# Substitutions in a nanobody modelled against a Mesorhizobium CdiI immunity protein

A phenylalanine on a helix, touched by two nanobody loops at once, marked the site on the target, a CdiI immunity protein domain-containing protein from Mesorhizobium. All structures and binding outcomes here came from computation, not experiment.

Target sequence: MSNRPDNQRRMDAVKRLVMLENGSPSVFIERLSEFEWEYNGDPYVLSRSDVSNILIRYLDGKLRAEELEEWADAIELREDIRYEDESESWISDVIFTLASSALNGPITQDLVEGFLKSLDKGLN

Starting nanobody: QVQLQESGGGLVQPGGSLRLSCAASGFTIEDADMSWVRQAPGEGREWVSDILRYLGLTFYADSVKGRFTIARDNVKNTLYLLMDSLKSDDTAVYYCARGKRPSKKRLESNYDHWGQGTQVTVSS

Predicted starting complex, target first:
Amino acid sequence: MSNRPDNQRRMDAVKRLVMLENGSPSVFIERLSEFEWEYNGDPYVLSRSDVSNILIRYLDGKLRAEELEEWADAIELREDIRYEDESESWISDVIFTLASSALNGPITQDLVEGFLKSLDKGLN
Amino acid sequence: QVQLQESGGGLVQPGGSLRLSCAASGFTIEDADMSWVRQAPGEGREWVSDILRYLGLTFYADSVKGRFTIARDNVKNTLYLLMDSLKSDDTAVYYCARGKRPSKKRLESNYDHWGQGTQVTVSS
């Protein structure tokens, strides 16, 4: 209860990272570093459309592979972000794959197109 | 009830090969993210390889890349680890695990079911 104003500012910062509107991931990541690690409020629910919109921007040439990786890495493991229930496995596979290019290999157009096509196969 | 049963371990000389199997029941293996994790004597568990449900993407720890291959057989509902060019450092109990959510942290809590393990011993 005593943290409500901090929770709202934190959620606004999380939403801006998720949306990447008019900025690079590093700008939004730095803003988020001002908050404590632990979070006691309701998390941001990362949706299928949040993720697919970012993937489409990569395919449209509006995000570089490095920015997509940095975005996914920033989202992975955060306590203030939860994945939408209906798409949790898809979101998890996407975020994990993109966040770990040193471990998981380079991000390519074929990889990203493959993830988007897997949605079209009626996986909710 | 979900069950995972490993087999195919044994004693092998350096440079040799083994194929580990993990028979799954109670779920369709193609619908899950699956992993191999190993534990050497006196050490913690070390992630070896993943195969993801989406796109069948495969990932490997640096220590095994180029030598090990993860695969699944959806007809037999079985996960495999094909191990070539085995080294003494590969000596461990190998566990098959079903993931809740892939994560670069590779915590035990990221898996909801484990097999009982199969021993691989590499010695001359």
């Amino acid at each position: 209860m005593s943290n409500r104003p901090d929770n709202q500012r934190r959620m606004d910062a999380v939403k801006r990272l998720v949306m990447l509107e008019n900025g690079s991931p590093s700008v939004f990541i730095e803003r988020l570093s001002e908050f404590e690690w632990e979070y006691n409020g309701d998390p941001y629910v990362l949706s299928r459309s949040d993720v697919s919109n970012i993937l489409i921007r990569y395919l449209d040439g509006k995000l570089r592979a490095e920015e997509l990786e940095e975005w996914a890495d920033a989202i992975e493991l955060r306590e203030d972000i939860r994945y939408e229930d209906e798409s949790e496995s898809w979101i998890s596979d996407v975020i994990f794959t993109l966040a770990s290019s040193a471990l998981n290999g380079p991000i390519t157009q074929d990889l990203v197109e493959g993830f988007l096509k897997s949605l079209d196969k009626g996986l909710n | 009830q979900v069950q995972l049963q490993e087999s195919g371990g044994g004693l092998v000389q350096p440079g040799g090969s083994l194929r580990l199997s993990c028979a799954a029941s109670g779920f369709t293996i193609e619908d899950a993210d699956m992993s191999w994790v190993r534990q050497a004597p006196g050490e913690g568990r070390e992630w070896v390889s993943d195969i993801l449900r989406y796109l069948g993407l495969t990932f490997y720890a640096d220590s095994v890349k180029g030598r090990f291959t993860i695969a699944r057989d959806n007809v037999k509902n079985t996960l495999y680890l094909l191990m070539d060019s085995l080294k003494s450092d590969d000596t461990a109990v190998y566990y098959c695990a079903r993931g809740k959510r892939p994560s670069k942290k590779r915590l035990e809590s990221n898996y909801d079911h484990w097999g009982q393990g199969t021993q691989v011993t590499v010695s001359s």

That phenylalanine, target F96, lay against the binder's CDR2 and CDR3 loops. Numbering runs sequentially along each chain rather than following an antibody scheme, and all substitutions were in the binder.

Round 1. The substitution was P to V at position 102, where the CDR3 proline rested against target S92 and F96. Set against the starting design, the variant was far inferior in predicted binding. It could not be placed reliably on the target, so no contacts explained the loss.

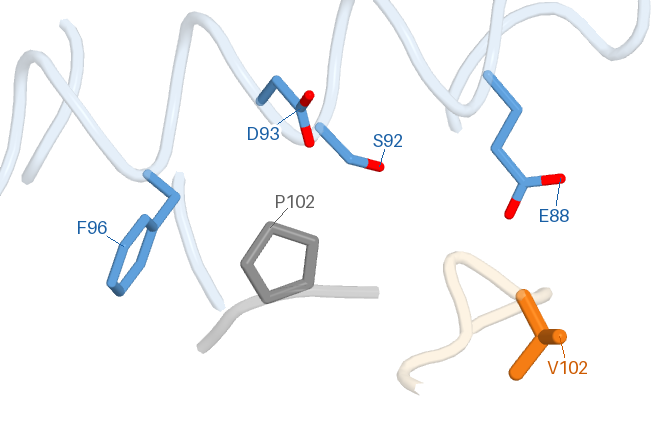
P to V at position 102 near target S92 and F96, with the old side chain gray, the new one orange and target residues blue. These views use one predicted model apiece and draw its polar contacts as dashes; only those that persist from model to model count as bonds in the text.

Round 2. CDR3 received R to S at position 101, S to E at 103 and R to Y at 106. Binder R101 had hydrogen-bonded to target Y83, S103 had grazed target E76, L77 and F96, and R106 had touched target F96. Computed affinity declined sharply. A glutamate near target E76 may have been repelled, although no substitution was isolated.

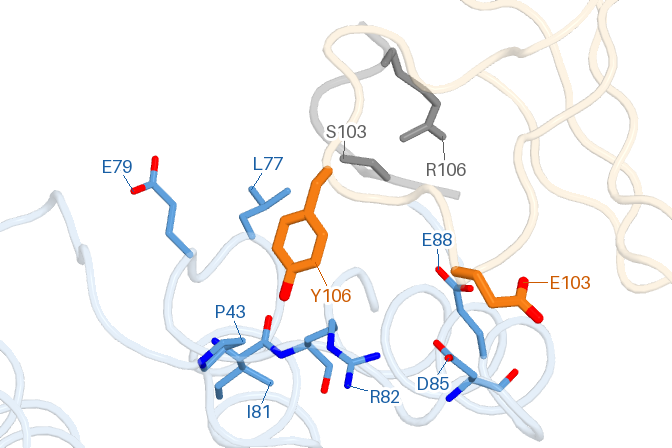
R to Y at position 106 and S to E at 103, with target L77, E79 and R82.

Round 3. R to Y at position 101 replaced the arginine that lay against target Y83 and hydrogen-bonded to it. The variant was predicted to bind more strongly and became the running best. The tyrosine touched target E88 instead, perhaps seating this part of CDR3 better against the helix.

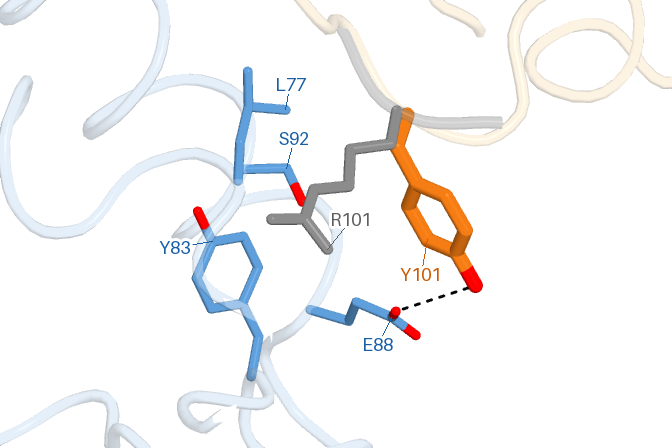
R to Y at position 101, with target Y83 and E88.

Round 4. Y to H at position 54 accompanied L to F at 57 and R to K at 106. The tyrosine had contacted target S89, W90 and D93, the leucine target T97, L111 and F115, and the arginine target F96. Benchmarked against the running best, the variant ranked far lower for predicted binding. No dependable complex emerged to show which change mattered.

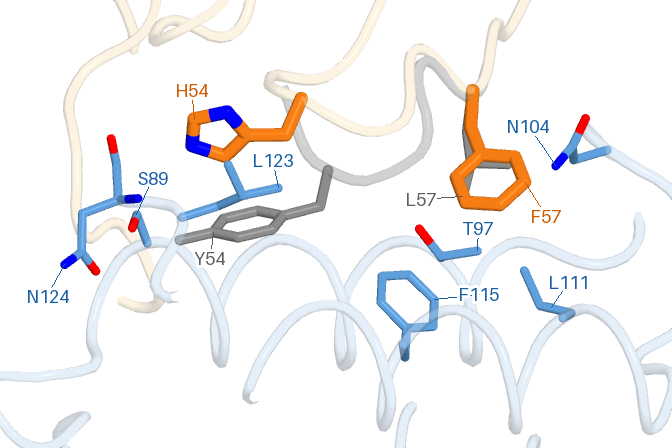
Y to H at position 54 and L to F at 57, with target S89, L111 and F115.

Round 5. The substitutions were L to G at position 52, F to S at 59 and Y to S at 101. The leucine had touched target D93, the tyrosine target E88, and the phenylalanine target F96, T97, S100, L103 and N104. Modelled binding proved far inferior. Shrinking three side chains together probably removed too much packing surface.

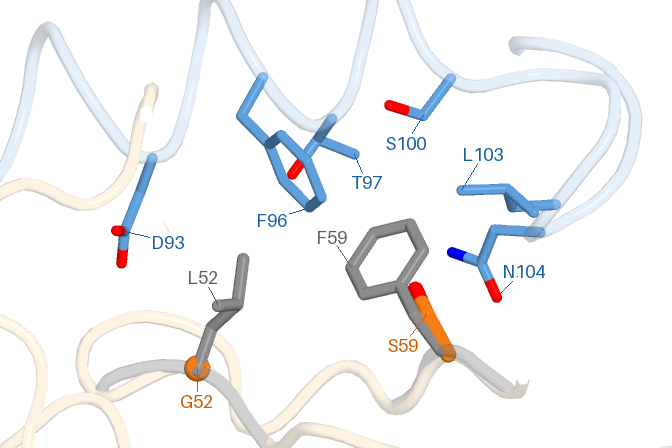
F to S at position 59 and L to G at 52, with target D93, F96 and L103.

Round 6. L to E at position 55 altered a CDR2 residue lying against target G114 and F115. In silico, affinity fell steeply. The variant's placement was uncertain, but a carboxylate would likely be costly to bury against this nonpolar patch.

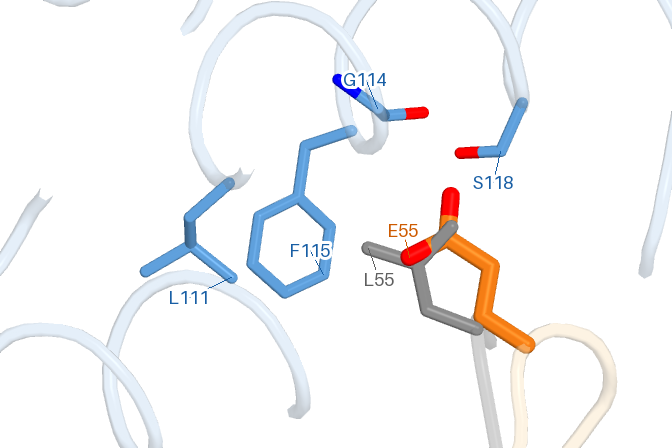
L to E at position 55, with target G114 and F115.

Round 7. P to N at position 102 replaced the proline touching target S92 and F96. The edited nanobody was expected to bind much less strongly. Without a trustworthy model of its contacts, the cause remained open.

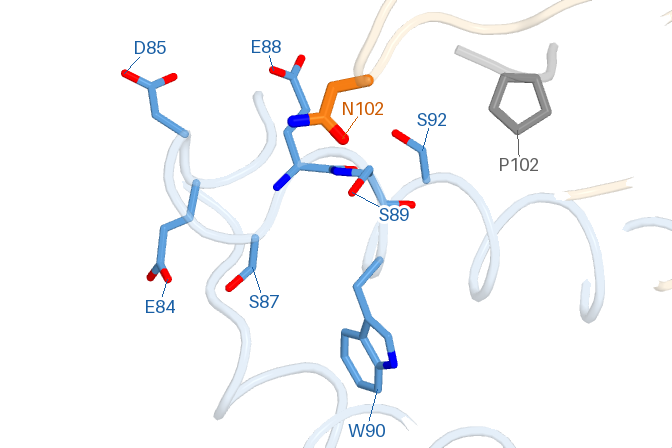
P to N at position 102, with target E88, S89 and S92.

Round 8. This round combined L to F at position 52, Y to V at 54 and P to Y at 102. Together, the old residues had covered target S89, W90, S92, D93 and F96. The variant ranked far below the running best in computed binding. Two new rings may have crowded the helix while valine left a gap, but these effects could not be separated.

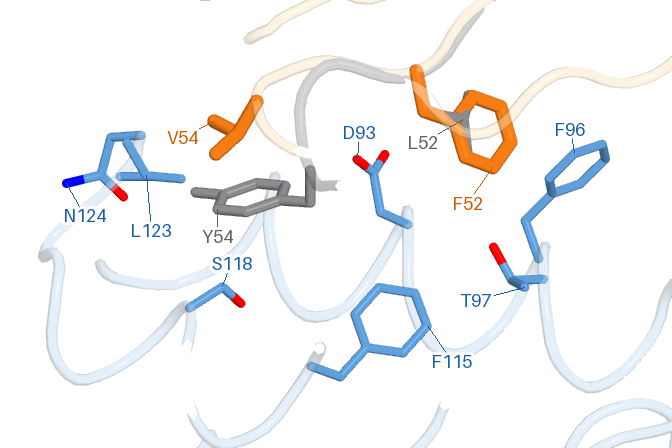
Y to V at position 54 and L to F at 52, with target D93, F96 and F115.

Round 9. Y to F at position 54 came with Y to V at 101 and K to R at 104. Binder Y54 had hydrogen-bonded to target S89, Y101 had touched target E88, and K104 had formed salt bridges with target D73 and E76. Predicted binding was superior, and all three substitutions were carried forward. Binder F54 lost the bond to target S89 but kept its packing, while V101 reached target S92 as well as E88. Binder R104 retained both salt bridges and added packing against target D73 and F96. Elsewhere, binder K65 lost a hydrogen bond to the backbone of target L103. Broader CDR3 contact may have outweighed the losses, though this round isolated no single change.

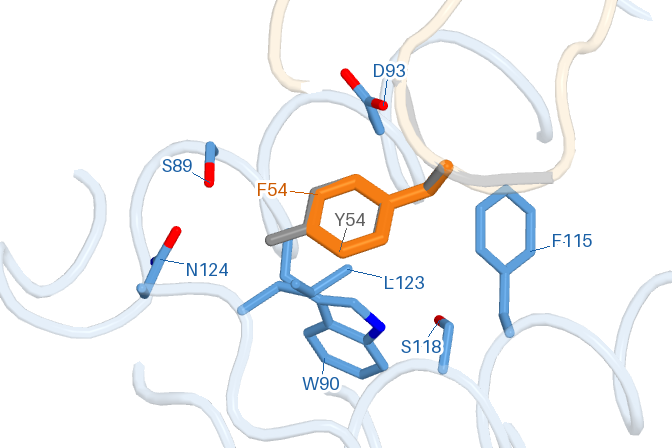
Y to F at position 54, with target S89, W90 and D93.

Round 10. R to K at position 104 replaced the arginine lying against target D73, E76, F96 and A99. Computed affinity declined relative to the running best. Lysine kept both salt bridges but packed against target E76 alone, suggesting that arginine's broad guanidinium group contributed fit as well as charge.

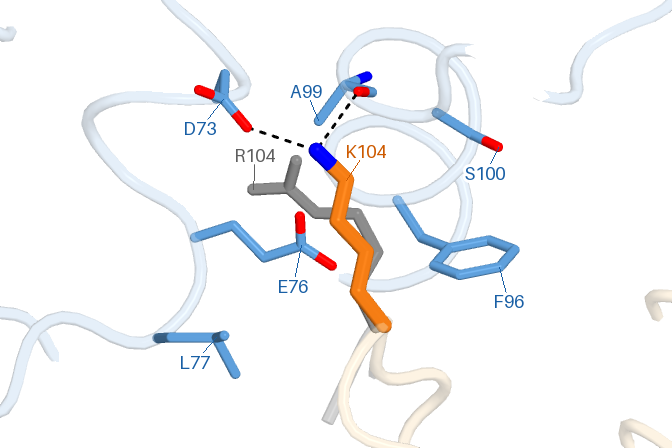
R to K at position 104, with target D73, E76, F96 and A99.

Round 11. The substitutions were L to N at position 52, L to Y at 57 and S to H at 103. The leucines had together contacted target D93, F96, T97, L111 and F115, whereas the serine had only brushed the surface. The variant was predicted to bind much more weakly and found no convincing placement. Added polarity or bulk may have disrupted the packing.

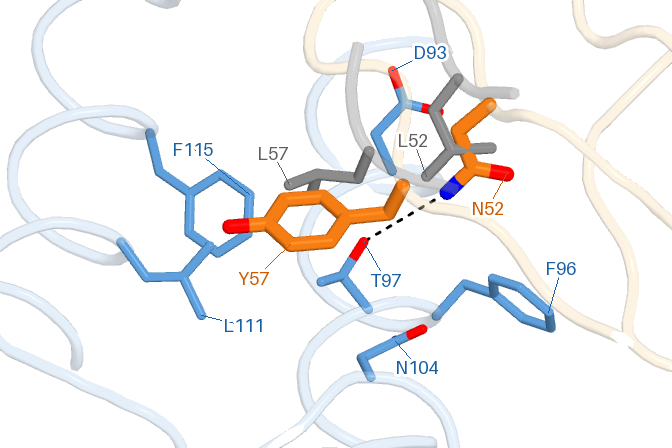
L to Y at position 57 and L to N at 52, with target D93, F96 and L111.

Round 12. CDR2 received L to I at position 52, L to F at 55 and F to L at 59. Binder L52 had touched target D93 and F96, L55 target G114 and F115, and F59 a target patch from F96 to N104. The variant ranked far lower for modelled binding. All three positions stayed hydrophobic, so shape probably mattered at one or more of them.

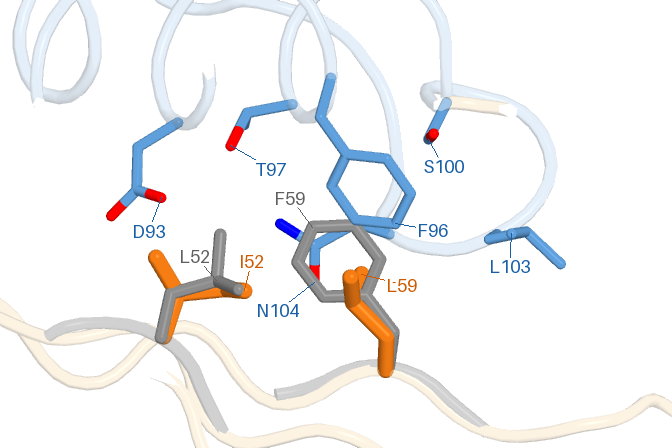
F to L at position 59 and L to I at 52, with target D93, F96 and L103.

Round 13. F to H at position 59 changed the ring covering target F96, T97, S100, L103 and N104. Set against the running best, predicted binding was far inferior. The new contacts were unreliable, but the smaller, more polar imidazole was plausibly a poor partner for target F96 and L103.

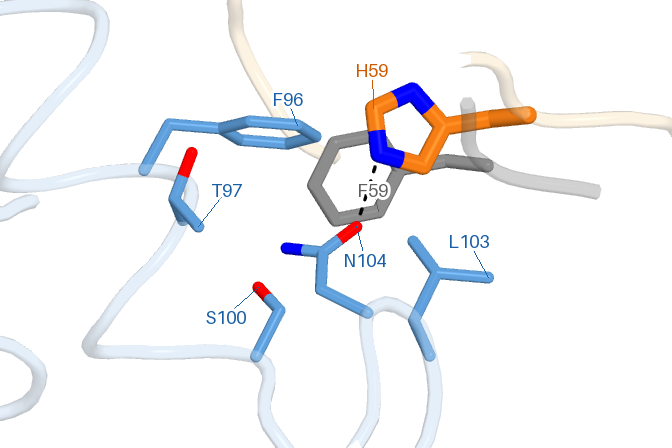
F to H at position 59, with target F96, T97 and L103.

Round 14. P to V at position 102 was applied to the running best, whose proline still touched target S92 and F96. In silico, affinity improved, and the valine was kept. It preserved both contacts and added a hydrogen bond from its backbone to target S92, although binder R53 no longer packed against target S89. Proline lacks a backbone NH, which may explain the gain. The same substitution had caused a large predicted loss in round 1, so its benefit apparently depended on the intervening changes at positions 54, 101 or 104.

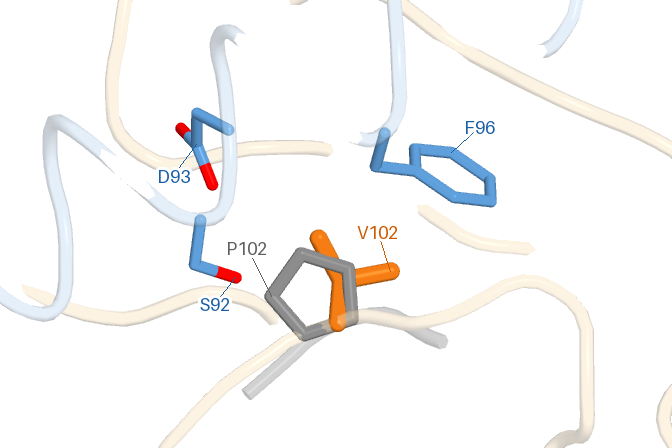
P to V at position 102, with target S92, D93 and F96.

Round 15. R to I at position 104 replaced the arginine that bridged target D73 and E76 and touched target F96 and A99. The variant was expected to bind less strongly. Isoleucine kept only a backbone hydrogen bond to target E76, and binder L52 and L57 lost contact with target F96 and F115, respectively. Losing the salt bridges and surrounding packing was the likely cause.

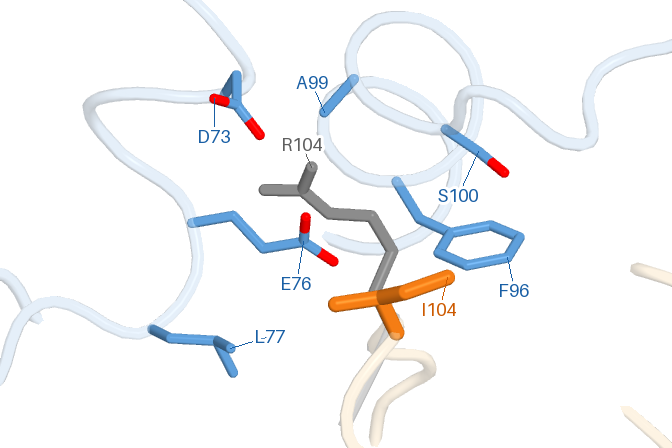
R to I at position 104, with target D73, E76 and F96.

Round 16. D to R at position 33 reversed the charge of a CDR1 aspartate close to target D93. Benchmarked against the running best, the variant ranked far lower for predicted binding and yielded no reliable complex. Charge alone should have favored arginine, so its longer side chain may not have fitted.

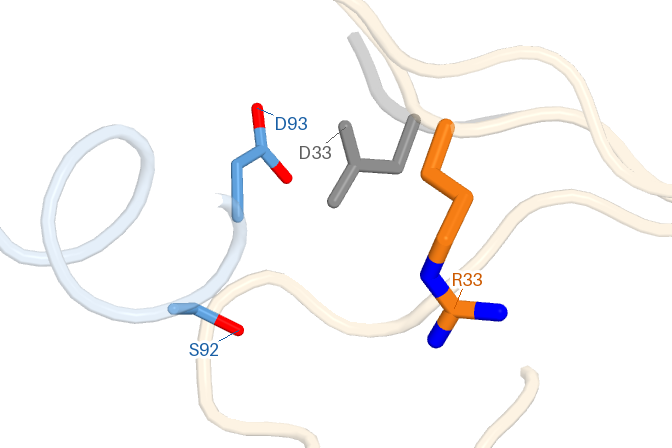
D to R at position 33, with target S92 and D93.

Round 17. V to K at position 101 replaced the valine against target E88 and S92. Computed binding was essentially indistinguishable, and the running best kept its valine. Lysine touched only target E88, while binder L52, F59 and R104 each lost an interaction. The contacts did not explain why those losses cost so little.

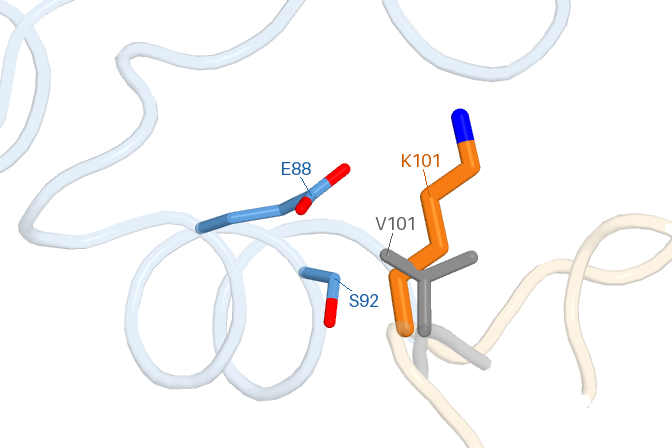
V to K at position 101, with target E88 and S92.

The best design overall came from round 14 and differed from the start by carrying F54, V101, V102 and R104. Its predicted binding was far better than the start's, and its interface was modelled with confidence.

Final nanobody: QVQLQESGGGLVQPGGSLRLSCAASGFTIEDADMSWVRQAPGEGREWVSDILRFLGLTFYADSVKGRFTIARDNVKNTLYLLMDSLKSDDTAVYYCARGKVVSRKRLESNYDHWGQGTQVTVSS

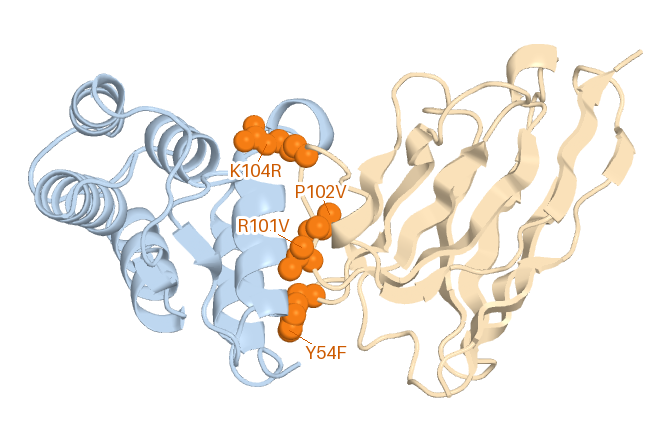
The final complex, with the target pale blue, the binder pale orange and side chains differing from the start as orange spheres.

The predictions favored a closely fitted, hydrophobic CDR2. Binder L52 and F59 met target F96, an aromatic ring at position 54 covered target S89, W90 and D93, and leucines at 55 and 57 lay against target F115. In CDR3, they favored arginine at 104, ahead of lysine or isoleucine, to pair with target D73 and E76. Valine at 102 was favored only once F54, V101 and R104 were present in the binder. Position 101 was more permissive, accepting valine and lysine about equally. The predictions argued against glutamate at 55, histidine at 59, arginine at 33 and, in the one background tested, asparagine at 102. Every variant that changed several CDR2 residues at once was also strongly disfavored, even when the replacements were hydrophobic.